Client: The target is a nuclear transport factor 2 family protein from an unclassified Bradyrhizobium.

Target sequence: MNDVTPDVRAFLVLWAQAFNAHDIEKLAALYAPSAVLYGTTSPELHSGAEEIRTYFRNTDSVSFETWRSVRLGDGLVLVVGNYVFSQSSKDDVGTIPARFTLVLCHKDSSCQILHHHSSRRP

Starting minibinder: SPEDEIEDEVELIVDEIVAVVQRHGGGYDPDELREILREIIRPSFYEDGDAEYIAALVEAFDRYRQ

Modelled complex:
């Protein structure tokens, strides 16, 4: 029985750091090879690291607002919450509040995303 | 209707997660897992202006300030 639970807070910090640094390679590396992403701005499913890498844009920043996590067993954790994307443009205009869900798994000494859904909040 | 679209999105998320859990070797009954996931996910979609939603936002902001 390997019941190590991912450290959600630490993971979200790493995710936000990679996103905010616009480090696409580091960000994509946080996703498992079989990961699935439904992104905030695309109606299409992105499967696997290569498709996920092509989806992310390097102009926005993210700030996590609130979230909670639920253990699903077998080293899996579901995270449900809200974050806000902000454009780094000069006019300060682009904020996109969004809902997210993540399923994280523990792999060796790190964790990876198996599922990521993101949609705009009204 | 907006309510129908919310329920469709909730079901999409739930279905995706069930598939991930099944592939990862979970031992859950898929119908039982769906019910649990709905209870966790659906509430975040019905937050437009009710007092509970506003209180949660205030609490979240207070946490960030610490």
């Amino acid at each position: 029985m390997n019941d190590v639970t991912p450290d959600v807070r630490a993971f979200l910090v790493l995710w936000a750091q990679a996103f905010n640094a616009h480090d696409i390679e580091k960000l994509a590396a946080l996703y498992a090879p079989s990961a699935v992403l439904y992104g905030t701005t695309s109606p299409e499913l992105h499967s696997g690291a290569e498709e996920i890498r092509t989806y992310f844009r390097n102009t926005d920043s993210v700030s996590f607002e609130t979230w909670r996590s639920v253990r699903l067993g077998d080293g899996l954790v579901l995270v449900v919450g809200n974050y806000v994307f902000s454009q780094s443009s000069k006019d300060d205009v682009g904020t996109i509040p969004a809902r997210f869900t993540l399923v994280l798994c523990h792999k060796d000494s790190s964790c990876q995303i198996l599922h990521h859904h993101s949609s705009r909040r009204p | 209707s907006p309510e129908d679209e919310i329920e469709d999105e909730v079901e999409l998320i739930v279905d995706e997660i069930v598939a991930v859990v099944q592939r990862h070797g979970g031992g859950y009954d898929p119908d039982e897992l769906r019910e649990i996931l709905r209870e966790i996910i659906r509430p975040s979609f019905y937050e437009d202006g009710d007092a509970e939603y506003i209180a949660a936002l205030v609490e979240a902001f207070d946490r960030y300030r610490q």

Consultant: Every structure and binding outcome here is predicted, not measured.

Client: If built, would p.Glu16Asp + p.Leu37Lys + p.Phe45Leu beat the starting design?

Consultant: Probably not; it is predicted to fall far short, with no reliable pose. Binder Glu16 originally lies against target Tyr38 and hydrogen-bonds to His115, which shorter aspartate may struggle to reach. Leu37 grazes target Leu78 and Phe45 rests on target Arg99, so any of the changes could contribute.

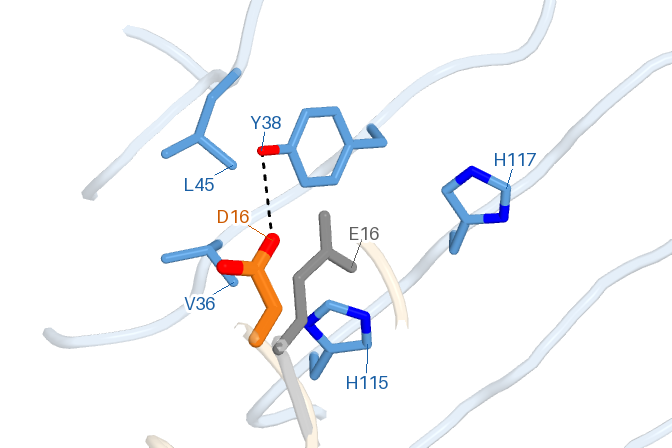
The p.Glu16Asp site near target Tyr38, His115 and His117, with the old side chain gray, the new one orange and target residues blue. In every panel, a dashed line is a polar contact in that particular model; the text follows the consensus of the predictions, so the two can differ.

Client: Would p.His24Phe + p.Phe61Tyr make a poorer binder?

Consultant: Yes, a poorer one, by prediction. Binder Phe24 keeps histidine's contacts with target Leu76 and Leu114, Tyr61 reaches target Val70, and binder Asp62 gains a hydrogen bond to target Arg71's backbone. These contacts don't explain the decline.

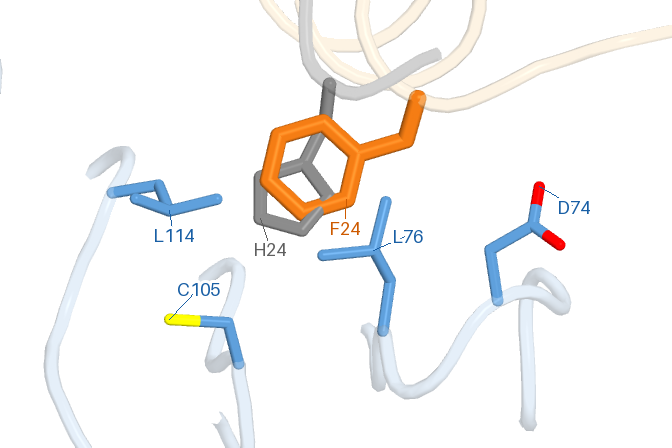
The p.His24Phe site beside target Leu76, Cys105 and Leu114.

Client: How does predicted affinity change with p.Glu9Thr + p.Leu12Ile + p.Ile17Leu?

Consultant: It falls sharply, leaving no dependable pose. All three sit on the binder's first helix, where Glu9 hydrogen-bonds to target His117 and Ser119, Leu12 meets Tyr38, and Ile17 meets Val103 and His115. Threonine's shorter reach or the altered hydrophobic branching may spoil the fit.

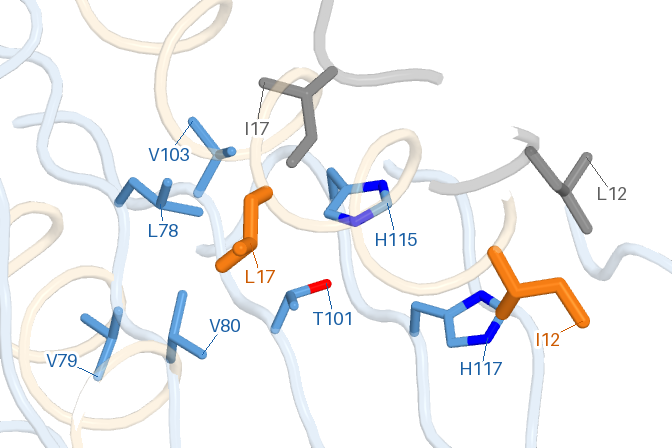
The p.Ile17Leu and p.Leu12Ile sites, overlaid on the earlier pose, with target Val103, His115 and His117.

Client: Does p.Glu9Tyr + p.Val21Phe lose affinity?

Consultant: Yes, a large loss is predicted, and placement becomes uncertain. Tyrosine removes the carboxylate that bonds to target His117 and Ser119. Binder Val21 only brushes target Leu72 and Leu76, but a ring may need more room than is available.

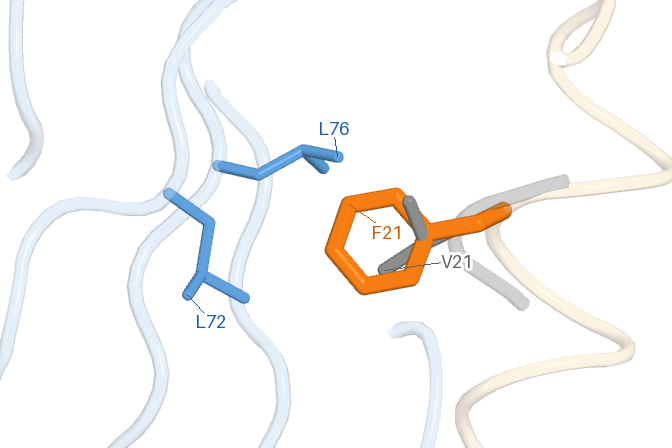
The p.Val21Phe site near target Leu72 and Leu76.

Client: Would p.His24Tyr + p.Tyr28Lys outdo the working design?

Consultant: Probably not; predicted binding is weaker. Binder Tyr24 adds target Cys105 to its contacts. In the following loop, Lys28 retains the hydrogen bond to target Leu72's backbone and gains a salt bridge to Asp74, but loses tyrosine's packing against Leu72. An exposed charge pair may be a poor substitute.

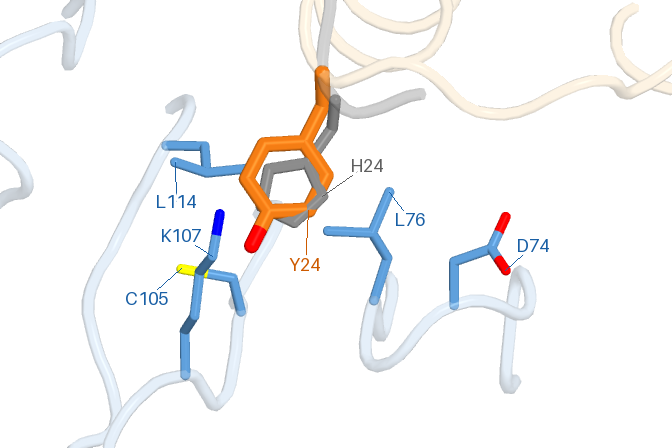
The p.His24Tyr site among target Leu76, Cys105 and Leu114.

Client: Suppose we have p.Val21Phe + p.Leu57Met. Is binding poorer?

Consultant: Yes, much poorer in the prediction. Binder Phe21 now presses on target Leu72, while binder Tyr28 stops doing so, suggesting competition for that surface. Position 57, in the third helix, has no lasting target contact either way.

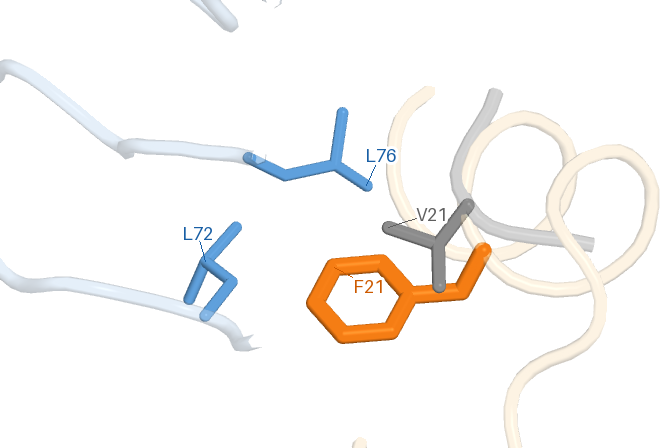
The p.Val21Phe site with target Leu72 and Leu76.

Client: Describe the effect of p.Leu12Val + p.Ile13Leu + p.Glu16Asp.

Consultant: Predicted affinity drops steeply. Binder Val12 still meets target Tyr38, and Leu13 keeps Thr101 and His117. Asp16 touches target His115 but loses both the hydrogen bond and the Tyr38 contact. That suggests glutamate's length matters, although the mutation isn't isolated.

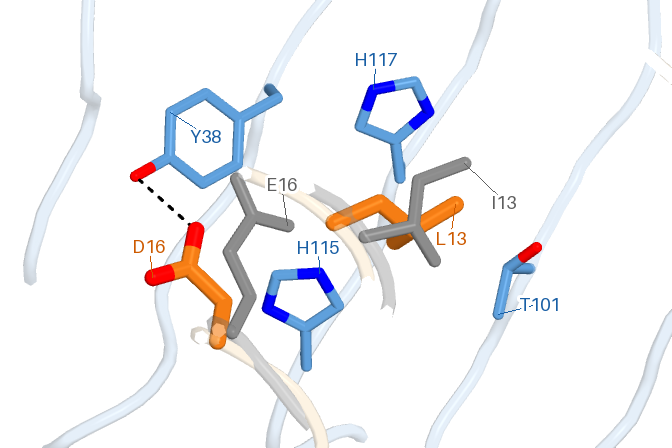
The p.Glu16Asp and p.Ile13Leu sites by target Tyr38, Thr101, His115 and His117.

Client: Is affinity lost with p.Ile13Gln + p.Val21Arg + p.Tyr28Asp?

Consultant: Yes, predicted affinity declines, and the binder sits differently. Gln13 meets target Val80 instead of Thr101 and His117, Arg21 bonds to target Arg71's backbone, and Asp28 gives up target Leu72. Polar replacements plausibly weaken the original hydrophobic seating.

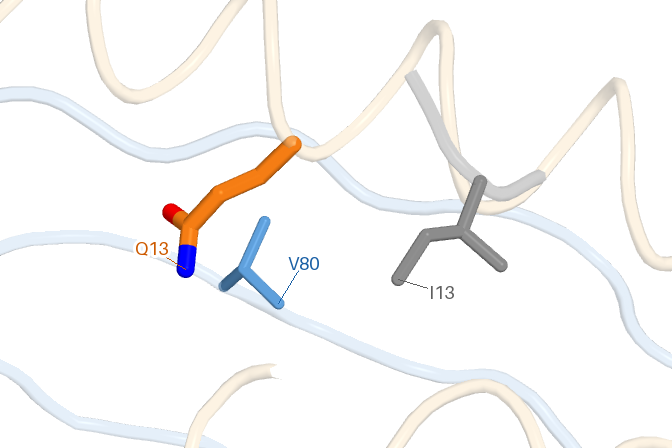
The p.Ile13Gln site near target Val80, with the old binder overlaid on the new pose.

Client: Assuming p.Ile41Leu + p.Phe61Tyr + p.Arg65Leu were built, would it beat the working design?

Consultant: Most likely yes, by prediction, so it becomes the working design. In the second helix, Leu41 grazes target Thr101 as well as Val80. Positions 61 and 65 previously lack steady contact; now Tyr61 brushes target Val70, and Leu65 brushes Val70, Arg71 and Leu72. Binder Ile40 gains target Val80, and binder Asp62 gains Val70 and a bond to Arg71's backbone. Removing a positive charge near Arg71 may help, but the credit is shared.

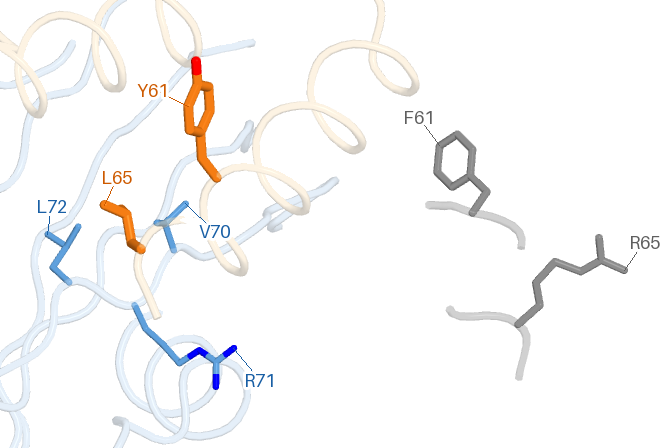
The p.Arg65Leu and p.Phe61Tyr sites along target Val70, Arg71 and Leu72, with the old binder overlaid on the new pose.

Client: Would adding p.Ala51Leu + p.Asp62Phe + p.Leu65Gln weaken binding?

Consultant: Yes, greatly, the prediction says. Binder Leu51 gains target Arg68, but Phe62 trades aspartate's Val70 contact and its salt bridge and hydrogen bond with target Arg71 for packing on Leu72. Gln65 loses touch, and the pose shifts. Losing that charge pairing may unseat the third helix.

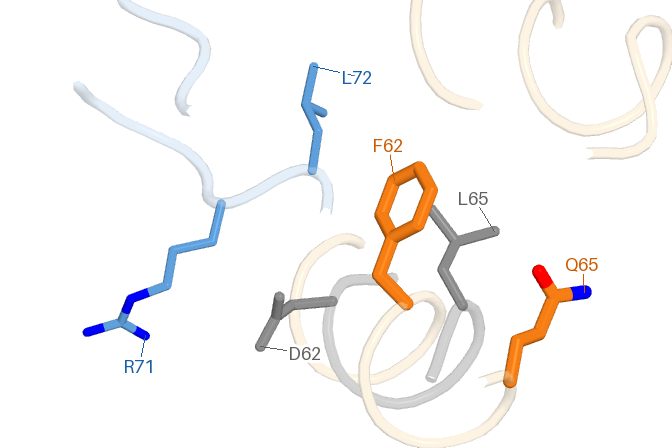
The p.Asp62Phe and p.Leu65Gln sites by target Arg71 and Leu72, with the old binder overlaid on the new pose.

Client: What happens to predicted affinity with p.Glu9Arg + p.Leu41Tyr + p.Val58Ser?

Consultant: It plunges, and no convincing pose emerges. Arg9 reverses the charge facing target His117 and Ser119, Tyr41 adds bulk near target Val80 and Thr101, and Ser58 replaces a valine nestled against target Arg68 and Val70. Each could hurt.

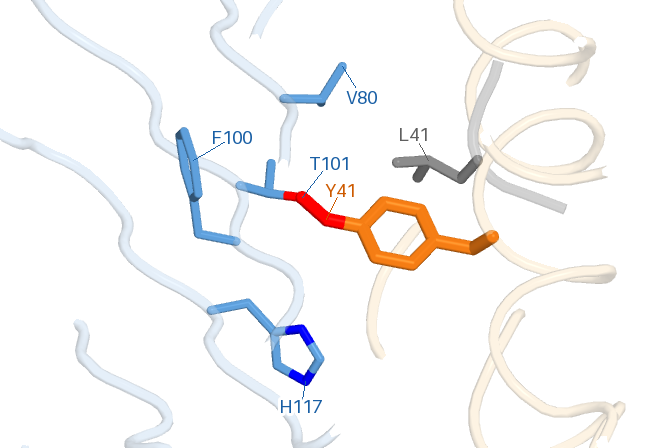
The p.Leu41Tyr site near target Val80, Thr101 and His117.

Client: Does p.Val20Ile + p.Phe45Ile lose affinity?

Consultant: No, it gains predicted affinity and becomes the working design. Binder Ile20 keeps target Leu114 and exchanges Val103 for Leu76. Position 45 leaves target Arg99 for His117, with its backbone hydrogen-bonding to Ser119. Binder Glu16 gains a bond to target Tyr38, although Glu9 loses its own to Ser119. Together the isoleucines may seat the helices better on the target's sheet.

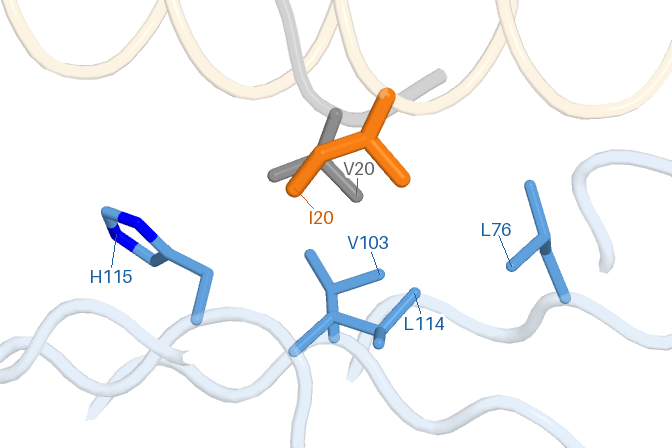
The p.Val20Ile site among target Leu76, Val103, Leu114 and His115.

Client: Would p.Ile17Val + p.Val58Ile beat that design?

Consultant: Probably not; it is expected to bind far more weakly. Binder Val17 keeps target Val103 but loses His115, as does binder Ile13. Ile58 lacks valine's steady contact with target Arg68, Ser69 and Val70. The smaller residue at 17 may leave a gap.

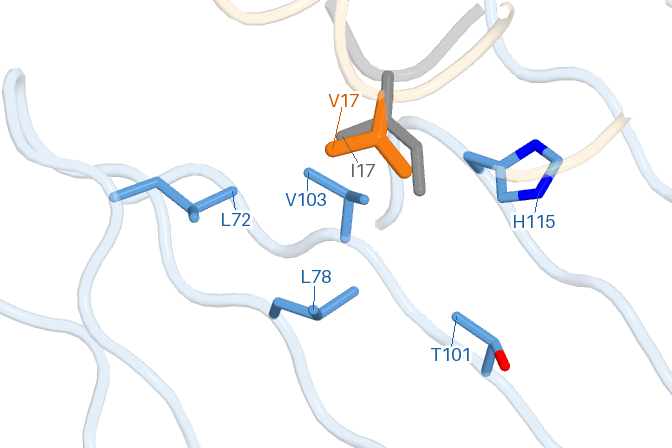
The p.Ile17Val site near target Val103 and His115.

Client: Suppose p.Leu12Ile + p.Ile20Pro were present. Is the binder poorer?

Consultant: Yes, predicted binding is far poorer, with no trustworthy pose. Proline lacks the backbone NH needed within a helix, so it may distort the stretch facing target Leu76 and Leu114. Ile12 also changes the shape presented to target Tyr38.

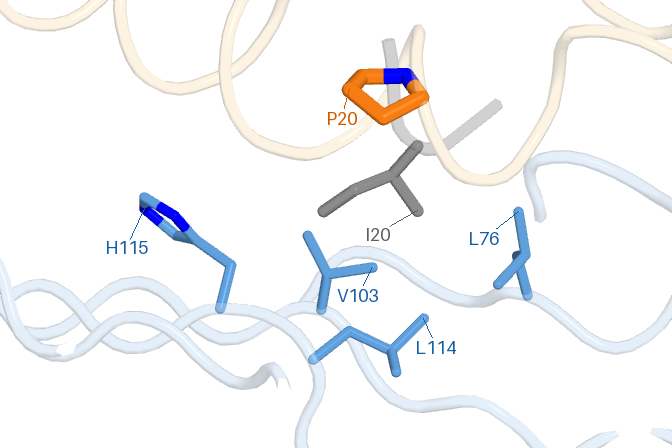
The p.Ile20Pro site, overlaid on the earlier pose, with target Leu76, Val103 and Leu114.

Client: Describe the change with p.His24Phe + p.Ser44Ala.

Consultant: Predicted affinity holds about steady, so the working design stays. Binder Phe24 extends from target Leu76 to Cys105 and Leu114, and Ala44 keeps serine's contact with target Val80. Binder Ile40 loses target Leu78 and Val80, perhaps offsetting the extra packing.

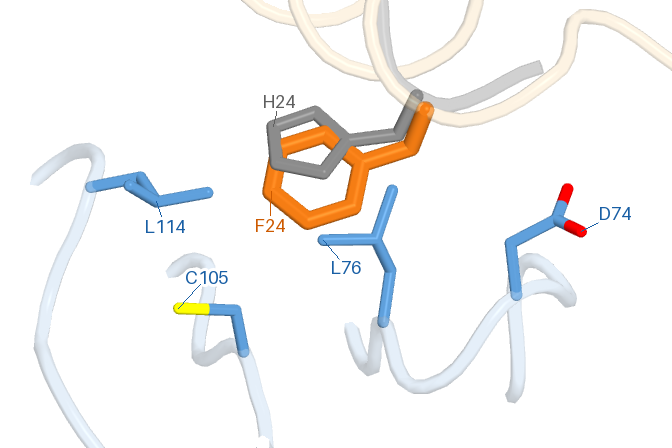
The p.His24Phe site with target Leu76, Cys105 and Leu114.

Client: Does p.Ile54Met + p.Val58Ile cost affinity?

Consultant: No, predicted affinity is roughly preserved, and neither mutation is kept. Binder position 54 stays clear of the target, while Ile58 retains target Arg68 and Val70, though not Ser69. Since Ile58 is tolerated here, p.Ile17Val is the likelier cause of the earlier loss.

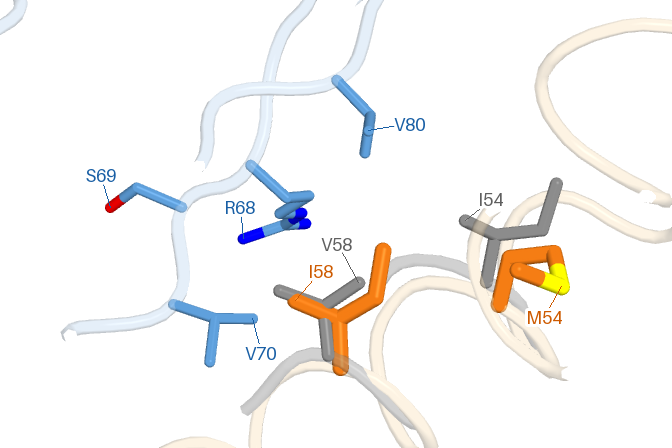
The p.Val58Ile and p.Ile54Met sites with target Arg68, Ser69 and Val70.

Client: If built, would p.Glu16Phe + p.Ile45Thr + p.Gln66Tyr beat the working design?

Consultant: Probably not; it is predicted to fall far behind, without a credible pose. Phenylalanine cannot make Glu16's hydrogen bonds to target Tyr38 and His115. Thr45 offers target His117 less hydrophobic surface, and Tyr66 replaces a glutamine bonded to target Arg71's backbone. Their effects can't be separated.

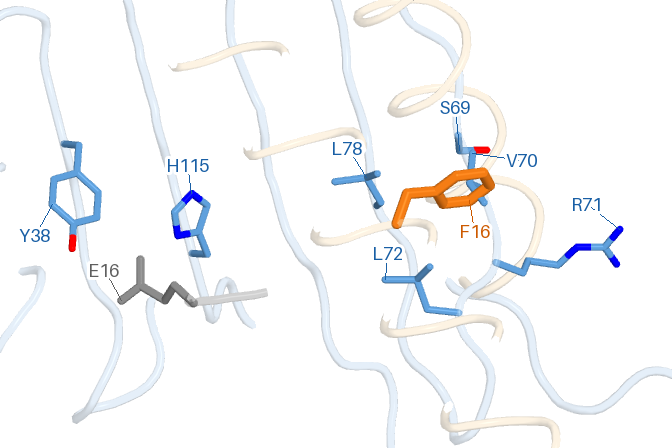
The p.Glu16Phe site, overlaid on the earlier pose, with target Tyr38 and His115.

Client: Which design comes out best?

Consultant: The one carrying p.Val20Ile + p.Ile41Leu + p.Phe45Ile + p.Phe61Tyr + p.Arg65Leu. It has a confidently modelled interface and is predicted to bind far better than the start.

Its sequence: SPEDEIEDEVELIVDEIVAIVQRHGGGYDPDELREILREILRPSIYEDGDAEYIAALVEAYDRYLQ

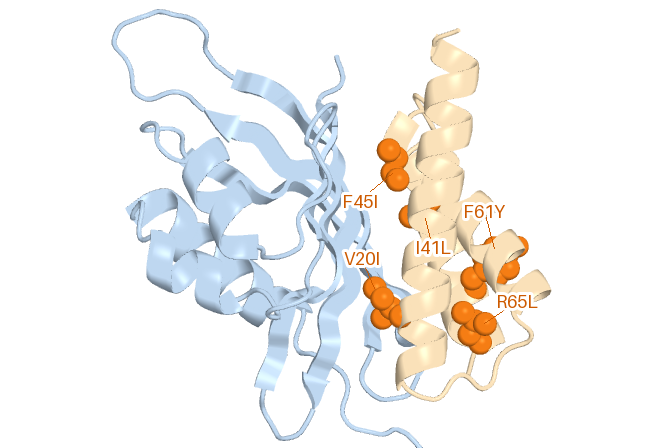
The final complex, with the target pale blue, the binder pale orange and side chains differing from the start as orange spheres.

Client: What does this target want from a binder?

Consultant: The predictions favor medium-sized aliphatic side chains across its sheet, with well-placed polar partners. On the first helix, that means Leu12 against target Tyr38, and isoleucines at 13, 17 and 20 covering target His117, His115, Val103, Leu76 and Leu114. Binder Glu9 bonds to target His117, and Glu16 to Tyr38 and His115. Compact Val21 and aromatic Tyr28 share target Leu72.

On the second helix, Ile40, Leu41 and Ile45 cover target Val80, Thr101 and His117. On the third, valine or isoleucine at 58 meets target Arg68 and Val70, while acidic Asp62 pairs with target Arg71.

Since the mutations come in groups, the cautions are inferences. The predictions disfavor replacing Glu9, Glu16 or Asp62, shrinking Ile17, a ring at 21, a charge at 28 and proline in the first helix. Extra contacts alone, as at position 24, don't ensure better predicted binding.